The target is an MGMT family protein from the Bacteroidota/Chlorobiota group, a relative of the enzymes that repair alkylated guanine in DNA. The site spans several helices and the loops beside them, a surface where aromatic side chains mix with arginines and small polar groups. The binder is an antibody Fv.

Target sequence: MTAGGNKKNGSGKDFYERVFEVVARIPEGKVTTYGAIARHLGTGGSARLVGWALNSTLSEEKAGTNEGQTMLPCHRVVNRNGELTGKAWFGGDVMEDLLRSEGVRFDPDGSVDMSRHYWEP

Starting Fv: VH: EVQLVESGGGLVQPGGSLRLSCAASGFTSNEDYMNWVRQAPGKGLEWVGQILDEDDSYTTHYAESVKGRFTISRDDSKNSLYLQMNSLKTEDTAVYYCARQEWGTPEPRLYWGQGTTVTVSS VL: DIVMTQTPLSLSVTPGQPASISCKSSQSLQILPGYIELNWVLQKPGQSPQRLIYEASKQDSGVPDRFSGSGSGTDFTLKISRVEAEDVGVYYCMQGAQGRTFGQGTKLEIK

Predicted starting complex, target first:
Amino acid sequence: MTAGGNKKNGSGKDFYERVFEVVARIPEGKVTTYGAIARHLGTGGSARLVGWALNSTLSEEKAGTNEGQTMLPCHRVVNRNGELTGKAWFGGDVMEDLLRSEGVRFDPDGSVDMSRHYWEP
Amino acid sequence: EVQLVESGGGLVQPGGSLRLSCAASGFTSNEDYMNWVRQAPGKGLEWVGQILDEDDSYTTHYAESVKGRFTISRDDSKNSLYLQMNSLKTEDTAVYYCARQEWGTPEPRLYWGQGTTVTVSS
Amino acid sequence: DIVMTQTPLSLSVTPGQPASISCKSSQSLQILPGYIELNWVLQKPGQSPQRLIYEASKQDSGVPDRFSGSGSGTDFTLKISRVEAEDVGVYYCMQGAQGRTFGQGTKLEIK
Repeated sequence: MTAGGNKKNGSGKDFYERVFEVVARIPEGKVTTYGAIARHLGTGGSARLVGWALNSTLSEEKAGTNEGQTMLPCHRVVNRNGELTGKAWFGGDVMEDLLRSEGVRFDPDGSVDMSRHYWEP
Repeated sequence: EVQLVESGGGLVQPGGSLRLSCAASGFTSNEDYMNWVRQAPGKGLEWVGQILDEDDSYTTHYAESVKGRFTISRDDSKNSLYLQMNSLKTEDTAVYYCARQEWGTPEPRLYWGQGTTVTVSS
Repeated sequence: DIVMTQTPLSLSVTPGQPASISCKSSQSLQILPGYIELNWVLQKPGQSPQRLIYEASKQDSGVPDRFSGSGSGTDFTLKISRVEAEDVGVYYCMQGAQGRTFGQGTKLEIK
């Protein structure tokens, strides 16, 4: 890296931290979307990159590298239609069960009732 | 059992049109992008275009060689991808594959169909 | 448009010997720290393509350990530590950063 290039190479870590800060603020009983987080963070982020950042956190939790840290409520992030596209990271029905325990309601097709539970950052 | 099945290929004259379909089944992916890729006889793989998912507003992108002639669409309720091909040229002769790229899973996979053959010949 | 350039375009390898394929992209494929959108795809004779490597160095499920990927930025390498007869086919590097463009392909044959 050149001296002039130092200033922004940490922005990738800043992106991860910025995503995590938004996720930490999602209220119990509410959900948001990958796209909503991306829009909140600005034009440099996309829904796919937000998903990638969240997956890095879930991978660390599964590997036990985050032992003793407060887990982020990643189960509260769904796609635009309220579908639980991240459920594979939780295993079984864990993501749905967590949301239901928080009072989140689902439509018959298994998606979150977004009219009731959507939260905009 | 994940499966992608292309259909709609066939013989068509230059200037004609065809609509290809790709039916997906057995997917448990969180999010995915869909692509069309083609391979002319004896040639390498060539990207045709892609369509992003709903979280990215179904944005489409096309290779320059097909812009204005081909249109990609998807219908998530039918788990299907489409390629509308208009003003076909002999150089569009190829096996057409659909490819589906997962994202958001621990081991995001790339799935390929078996291909459907389009022959553009007088 | 991101241009992908492979070298060599053809390899003839004695079974059991190593092989190496280079791929260069016209733009960096580093999307974020730790995230590289470079893939290696193999098409065996008469088959659909299949991915071997994603994110430059991660093996896809079911891919033998003799296949490894490395590189960053614009320069990438696929290595096969011991070539076997079943490895014949055409190898493509494929970027996923902007659309999904391919290198020209490297045909691997057994000598």

Heavy and light chain residues carry the prefixes H: and L:, and target residues have none. Numbering runs sequentially along each chain, without a standard antibody scheme. Every structure and outcome here comes from computation, and no affinity has been measured. Each trial mutates the best design so far, called the template, and is compared with it.

## Trial 1: Proline to serine in CDR-L1

L:P33→S makes predicted binding far weaker. In the template, the proline rests against G12 while its backbone hydrogen-bonds to Y16. The serine variant cannot be placed reliably on the target, so its contacts are unknown. Proline restricts backbone motion, and a plausible reading is that this rigidity holds the loop in shape. The starting Fv remains the template.

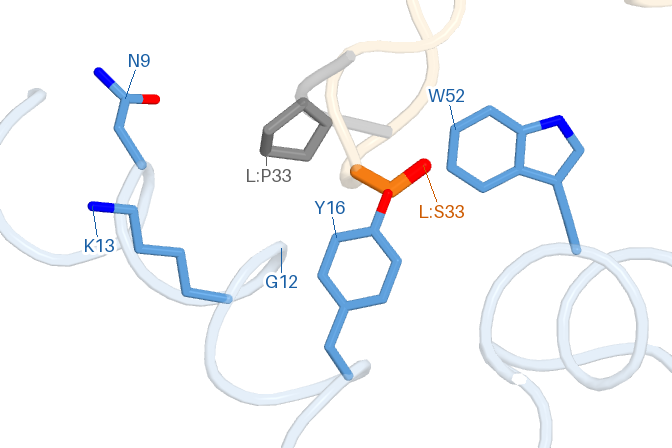
L:P33→S overlaid on the template's pose near G12, K13 and Y16, with the old side chain gray, the new one orange and target residues blue. Only one of the repeated predictions is pictured each time, with dashes for its possible hydrogen bonds; the discussion ignores those that don't recur across predictions.

## Trial 2: Mutations in three loops

With H:T105→W/L:E37→N/L:G96→Y, the modelled interface deteriorates sharply. Beforehand, L:E37 forms a salt bridge with R48, L:G96 grazes the same arginine, and H:T105 brushes N55 and W89. The variant has no trustworthy pose. Removing the charge opposite R48 could be responsible, as could forcing large rings into either of the other positions, and this trial cannot separate them. None is kept.

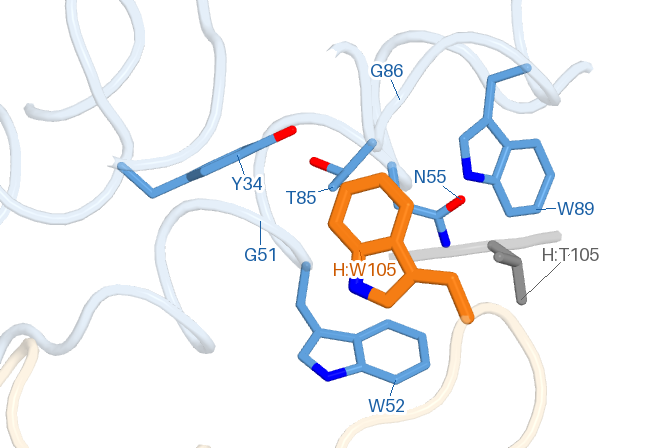
H:T105→W, with target residues including N55, T85 and W89.

## Trial 3: Glutamate to asparagine in CDR-H1

The H:E31→N variant is predicted to bind more tightly. Glutamate lies against N79 and T85 but hydrogen-bonds only to N79. Asparagine keeps those contacts and adds a hydrogen bond to T85. Its shorter, neutral side chain can both donate and accept hydrogen bonds, which probably suits this uncharged polar patch. H:N31 joins the template.

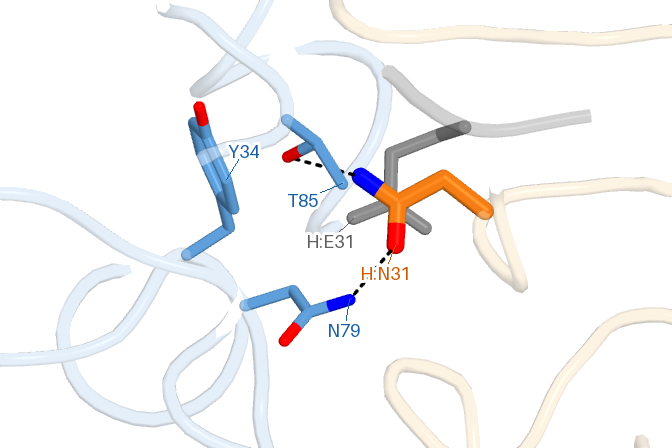
H:E31→N beside target residues Y34, N79 and T85.

## Trial 4: Glycine to tyrosine in CDR-L1

After L:G34→Y, predicted binding is weaker. The glycine only skims W52, whereas tyrosine settles against both Y16 and W52, and L:L32 also reaches W52. However, the hydrogen bond from the L:P33 backbone to Y16 disappears. The ring seems to gain its contacts by disturbing the loop's fit, and the template keeps glycine.

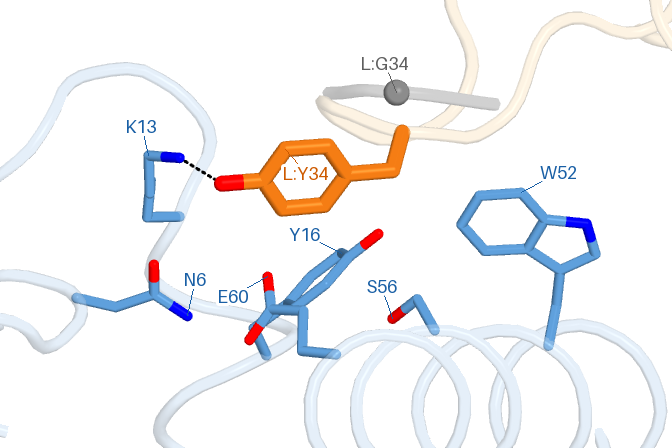
L:G34→Y, with Y16, W52, S56 and E60 among the target residues shown.

## Trial 5: Glutamate to alanine in CDR-H2

H:E54→A improves the modelled interface greatly. In the current template, the glutamate touches R80 and forms a salt bridge with it. Alanine gives up the bridge but stays in contact, and neighbouring H:D55 now meets N79 and hydrogen-bonds to the R80 backbone.

A salt bridge can be worth little once the cost of stripping water from its charges is paid. Here, the smaller side chain may let the loop seat more comfortably. H:A54 is carried forward alongside H:N31.

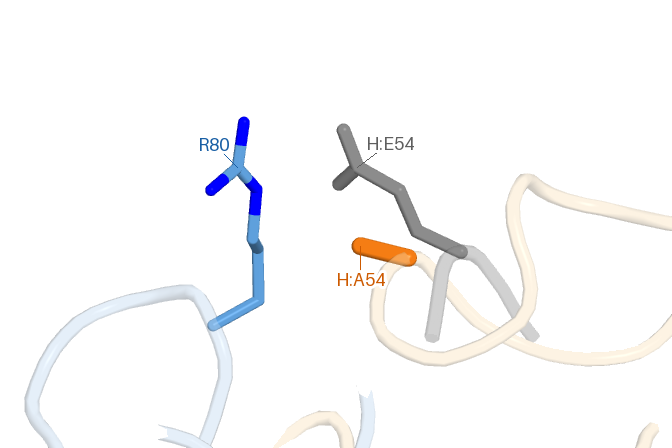
H:E54→A next to the target's R80.

## Trial 6: Two acids and a proline

Predicted binding is much weaker for H:N31→D/H:A54→E/L:I31→P. H:D31 still hydrogen-bonds to N79 and T85 but no longer fits closely against T85. H:E54 restores the R80 salt bridge, while H:D55 loses a hydrogen bond to the G35 backbone. L:P31 touches L49 as isoleucine does, and L:L32 gains contact there too.

Reversing the alanine mutation is a likely contributor, given trial 5, although the other mutations may share the cost. The template stays as it is.

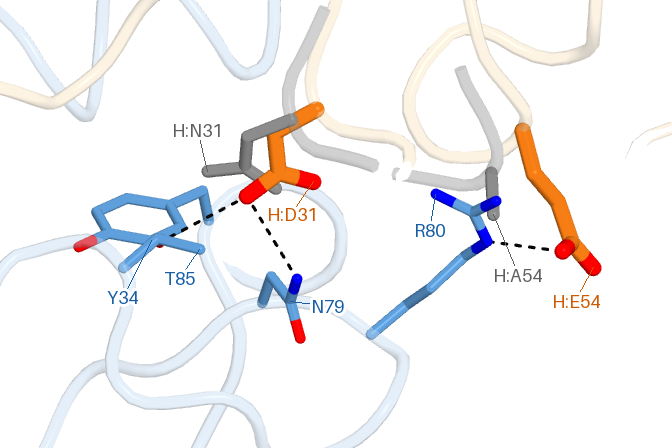
H:N31→D/H:A54→E with target residues Y34, N79, R80 and T85.

## Trial 7: Aspartate to tyrosine in CDR-H2

The Fv carrying H:D55→Y is predicted to bind far more weakly. The aspartate nestles among G35, A47, N79 and R80, hydrogen-bonding to the backbones of G35 and R80. No dependable pose emerges with tyrosine. A compact carboxylate is a good partner for backbone NH groups, and a bulky phenol probably cannot reproduce that geometry. The aspartate stays.

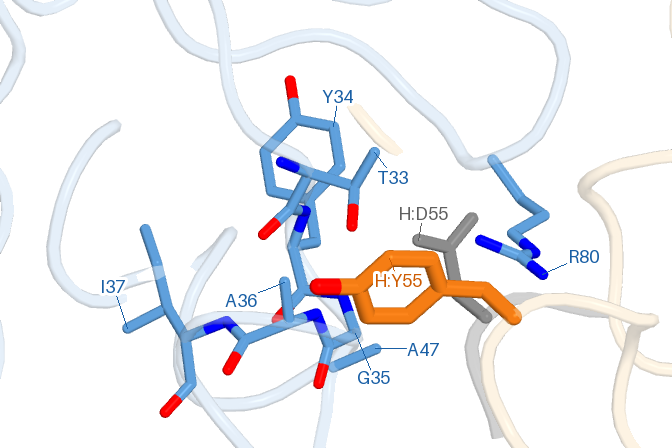
H:D55→Y overlaid on the template's pose, near Y34, G35, A47 and R80.

## Trial 8: Glutamine to serine in CDR-L3

L:Q98→S leaves the modelled interface essentially unchanged. Glutamine makes only glancing contact with A3, near the target's N-terminus, and serine has no consistent partner. The position appears peripheral, so shortening its side chain matters little. The mutation is not adopted.

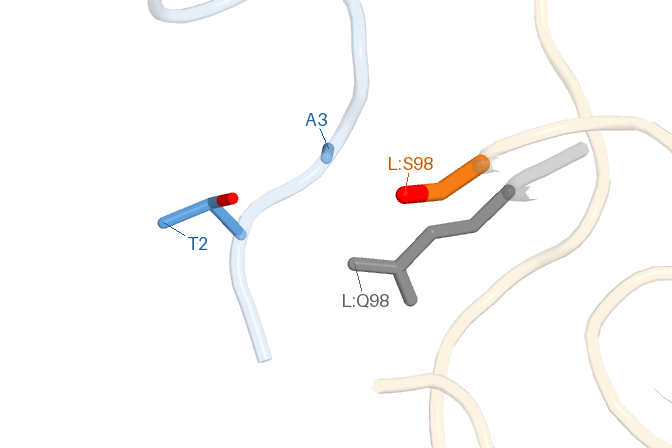
L:Q98→S near target residues T2 and A3.

## Trial 9: Leucine to tryptophan in CDR-L1

With L:L32→W, predicted binding is far weaker. Leucine sits against G12, F15 and Y16. Tryptophan leaves G12 and spreads across F15, Y16, L49, W52 and A53. Elsewhere, H:P108 meets W52, L:Y35 hydrogen-bonds to it, and the H:T105 backbone bonds to N55.

Against these gains, L:P33 loses its contacts with G12 and Y16, including its backbone hydrogen bond. As in trial 4, a larger ring may displace the proline, at a cost that extra contact does not repay. Leucine is retained.

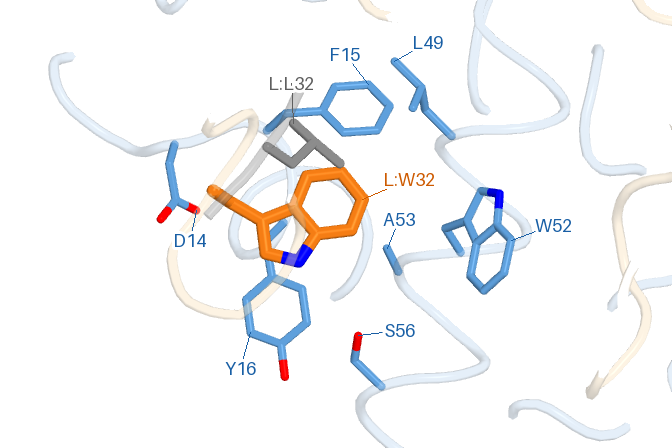
L:L32→W among target residues including F15, Y16, L49, W52 and A53.

## Trial 10: An aromatic swap and two aliphatic side chains

H:W103→Y/L:G34→L/L:Q98→I makes the modelled interface deteriorate severely. H:W103 lies against Y34, A47 and R48, and its replacement trades Y34 for W52. Where L:G34 grazes W52, leucine contacts Y16 and E60 and makes backbone hydrogen bonds to Y16 and S56. L:I98 loses the faint contact with A3.

The whole Fv also shifts. H:Y33, H:D53 and H:D56 gain polar contacts with W52, R80 and R48 respectively, but H:N31 lets go of T85 and H:D55 loses its bond to G35. No single mutation can be blamed for this rearrangement, and all three are dropped.

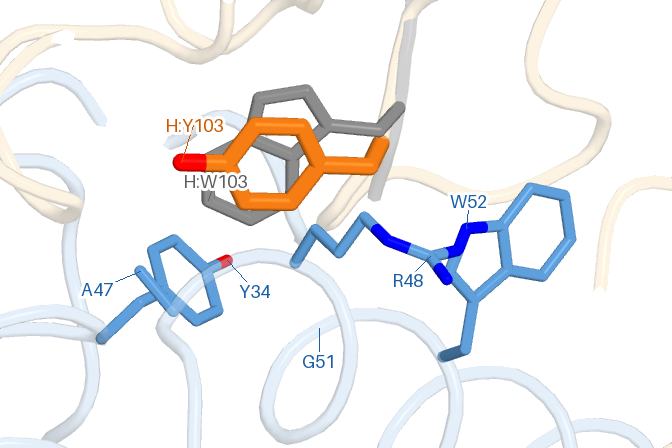
H:W103→Y with target residues Y34, A47, R48, G51 and W52.

## Trial 11: Serine to lysine in CDR-L2

Predicted binding is about the same after L:S57→K. Neither side chain makes lasting contact with the target, so the added positive charge presumably faces solvent. The template keeps serine.

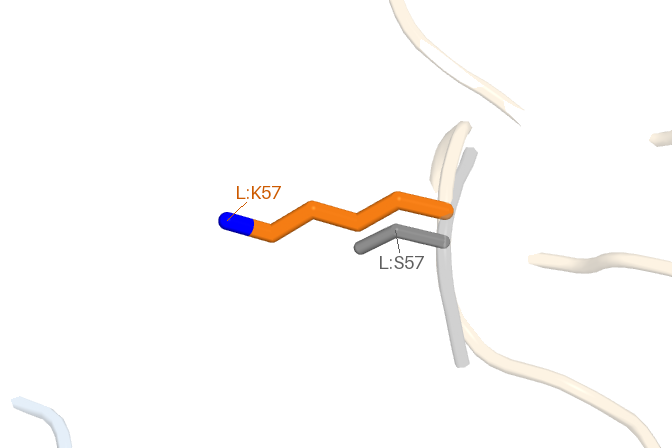
L:S57→K, with no target residue close enough to be drawn.

## Trial 12: Neighbours in CDR-H3, plus CDR-L3

The H:G104→Q/H:T105→G/L:Q98→K variant is predicted to bind more weakly. H:G104 hydrogen-bonds through its backbone to W89; glutamine instead bonds to Y34 and leans on Y34 and T85. H:G105 still brushes N55 and W89, though no longer T85, and L:K98 finds no stable partner.

Meanwhile, H:N31 loses its hydrogen bonds to N79 and T85. The glutamine may be crowding that patch, but its effect is not isolated. The template is unchanged.

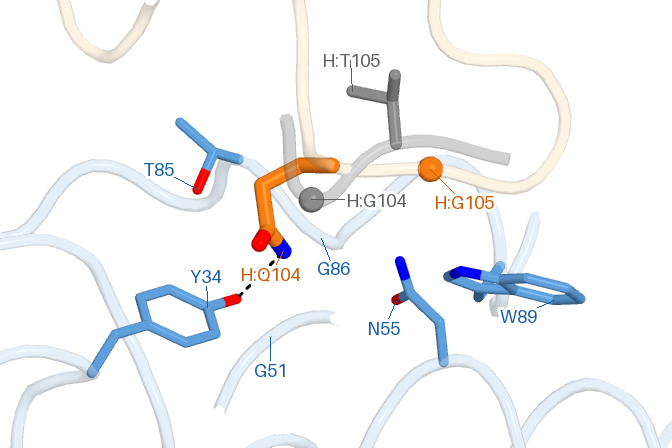
H:G104→Q/H:T105→G near Y34, N55, T85 and W89.

## Trial 13: Glutamate to aspartate in CDR-L1

L:E37→D makes no appreciable difference to predicted binding. Both acids form a salt bridge with R48, whose long, flexible side chain can probably accommodate the shorter partner. Glutamate remains in the template.

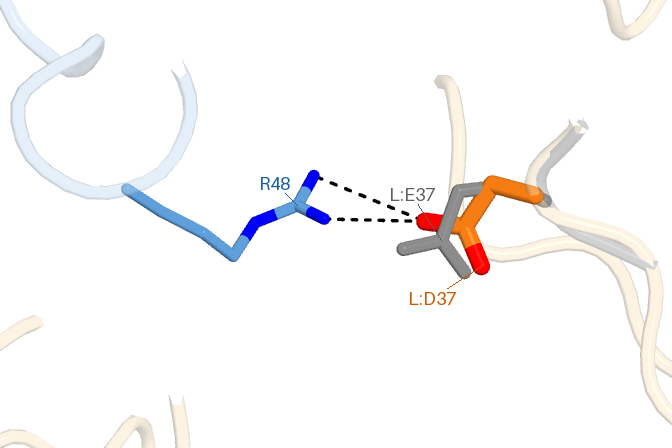
L:E37→D opposite the target's R48.

## Trial 14: Two acids and a leucine

With H:S57→D/L:Q30→E/L:I31→L, the modelled interface improves. H:S57 has no regular target contact, while aspartate just reaches R39 and R80. Neither L:Q30 nor L:E30 engages the target steadily, and L:L31 preserves isoleucine's contact with L49. In addition, L:L32 meets L49 and the L:G96 backbone hydrogen-bonds to R48.

Negative charge near the arginines could help, as could a better fit around L49, but the gain belongs to the combination. All three mutations are kept.

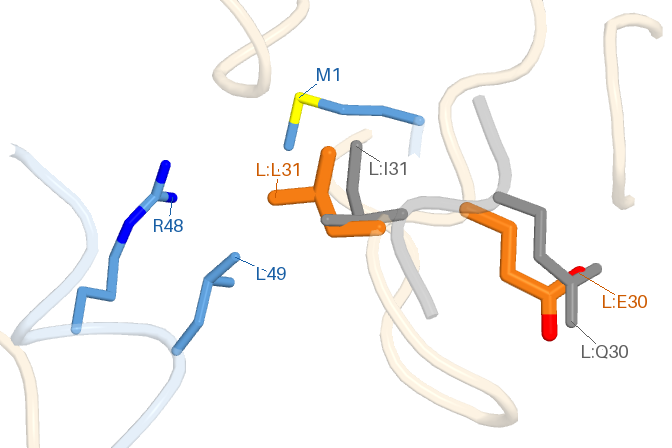
L:I31→L/L:Q30→E with target residues M1, R48 and L49.

## What the predictions favor

The best design overall is the trial 14 variant, carrying H:E31→N/H:E54→A/H:S57→D/L:Q30→E/L:I31→L. It is predicted to bind far more tightly than the starting Fv, and its interface is modelled with confidence.

Final Fv: VH: EVQLVESGGGLVQPGGSLRLSCAASGFTSNNDYMNWVRQAPGKGLEWVGQILDADDDYTTHYAESVKGRFTISRDDSKNSLYLQMNSLKTEDTAVYYCARQEWGTPEPRLYWGQGTTVTVSS VL: DIVMTQTPLSLSVTPGQPASISCKSSQSLELLPGYIELNWVLQKPGQSPQRLIYEASKQDSGVPDRFSGSGSGTDFTLKISRVEAEDVGVYYCMQGAQGRTFGQGTKLEIK

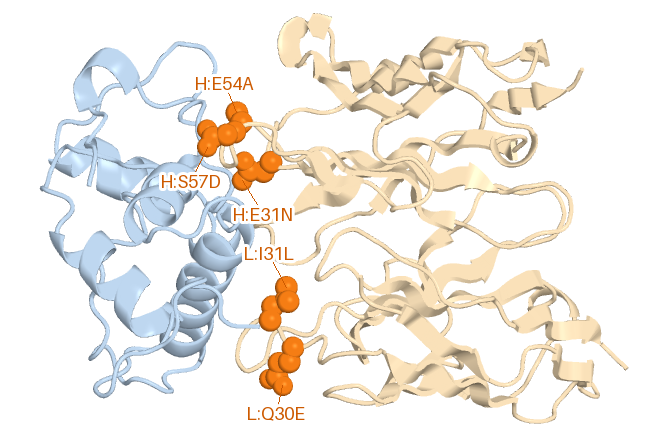
The whole final complex, with the target pale blue, the binder pale orange and side chains that differ from the start as orange spheres.

Around N79, R80 and T85, the predictions favor compact side chains: an amide at H:N31, a small residue at H:A54, and a short acid at H:D55 to engage the target's backbone. H:D56 extends that backbone recognition along G45, S46 and A47.

R48 is surrounded by the aromatic residues H:Y33, H:W103 and L:Y35 and paired with L:E37, where aspartate does about as well. Nearby, the H:G104 backbone bonds to N55 and W89, and H:P106 rests against A88 and W89. Support for these aromatic and CDR-H3 residues comes mainly from their modelled contacts, since none is mutated alone.

On the hydrophobic face formed by F15, Y16, L49 and W52, the preferred loop has medium aliphatic side chains at L:L31 and L:L32, followed by L:P33 and L:G34. The peripheral L:S57 and L:Q98 tolerate the single substitutions tried. What the predictions disfavor is a long acid in place of H:A54, serine in place of L:P33, and large rings in place of H:D55, L:L32 or L:G34, even where a mutation offers a salt bridge or broader contact.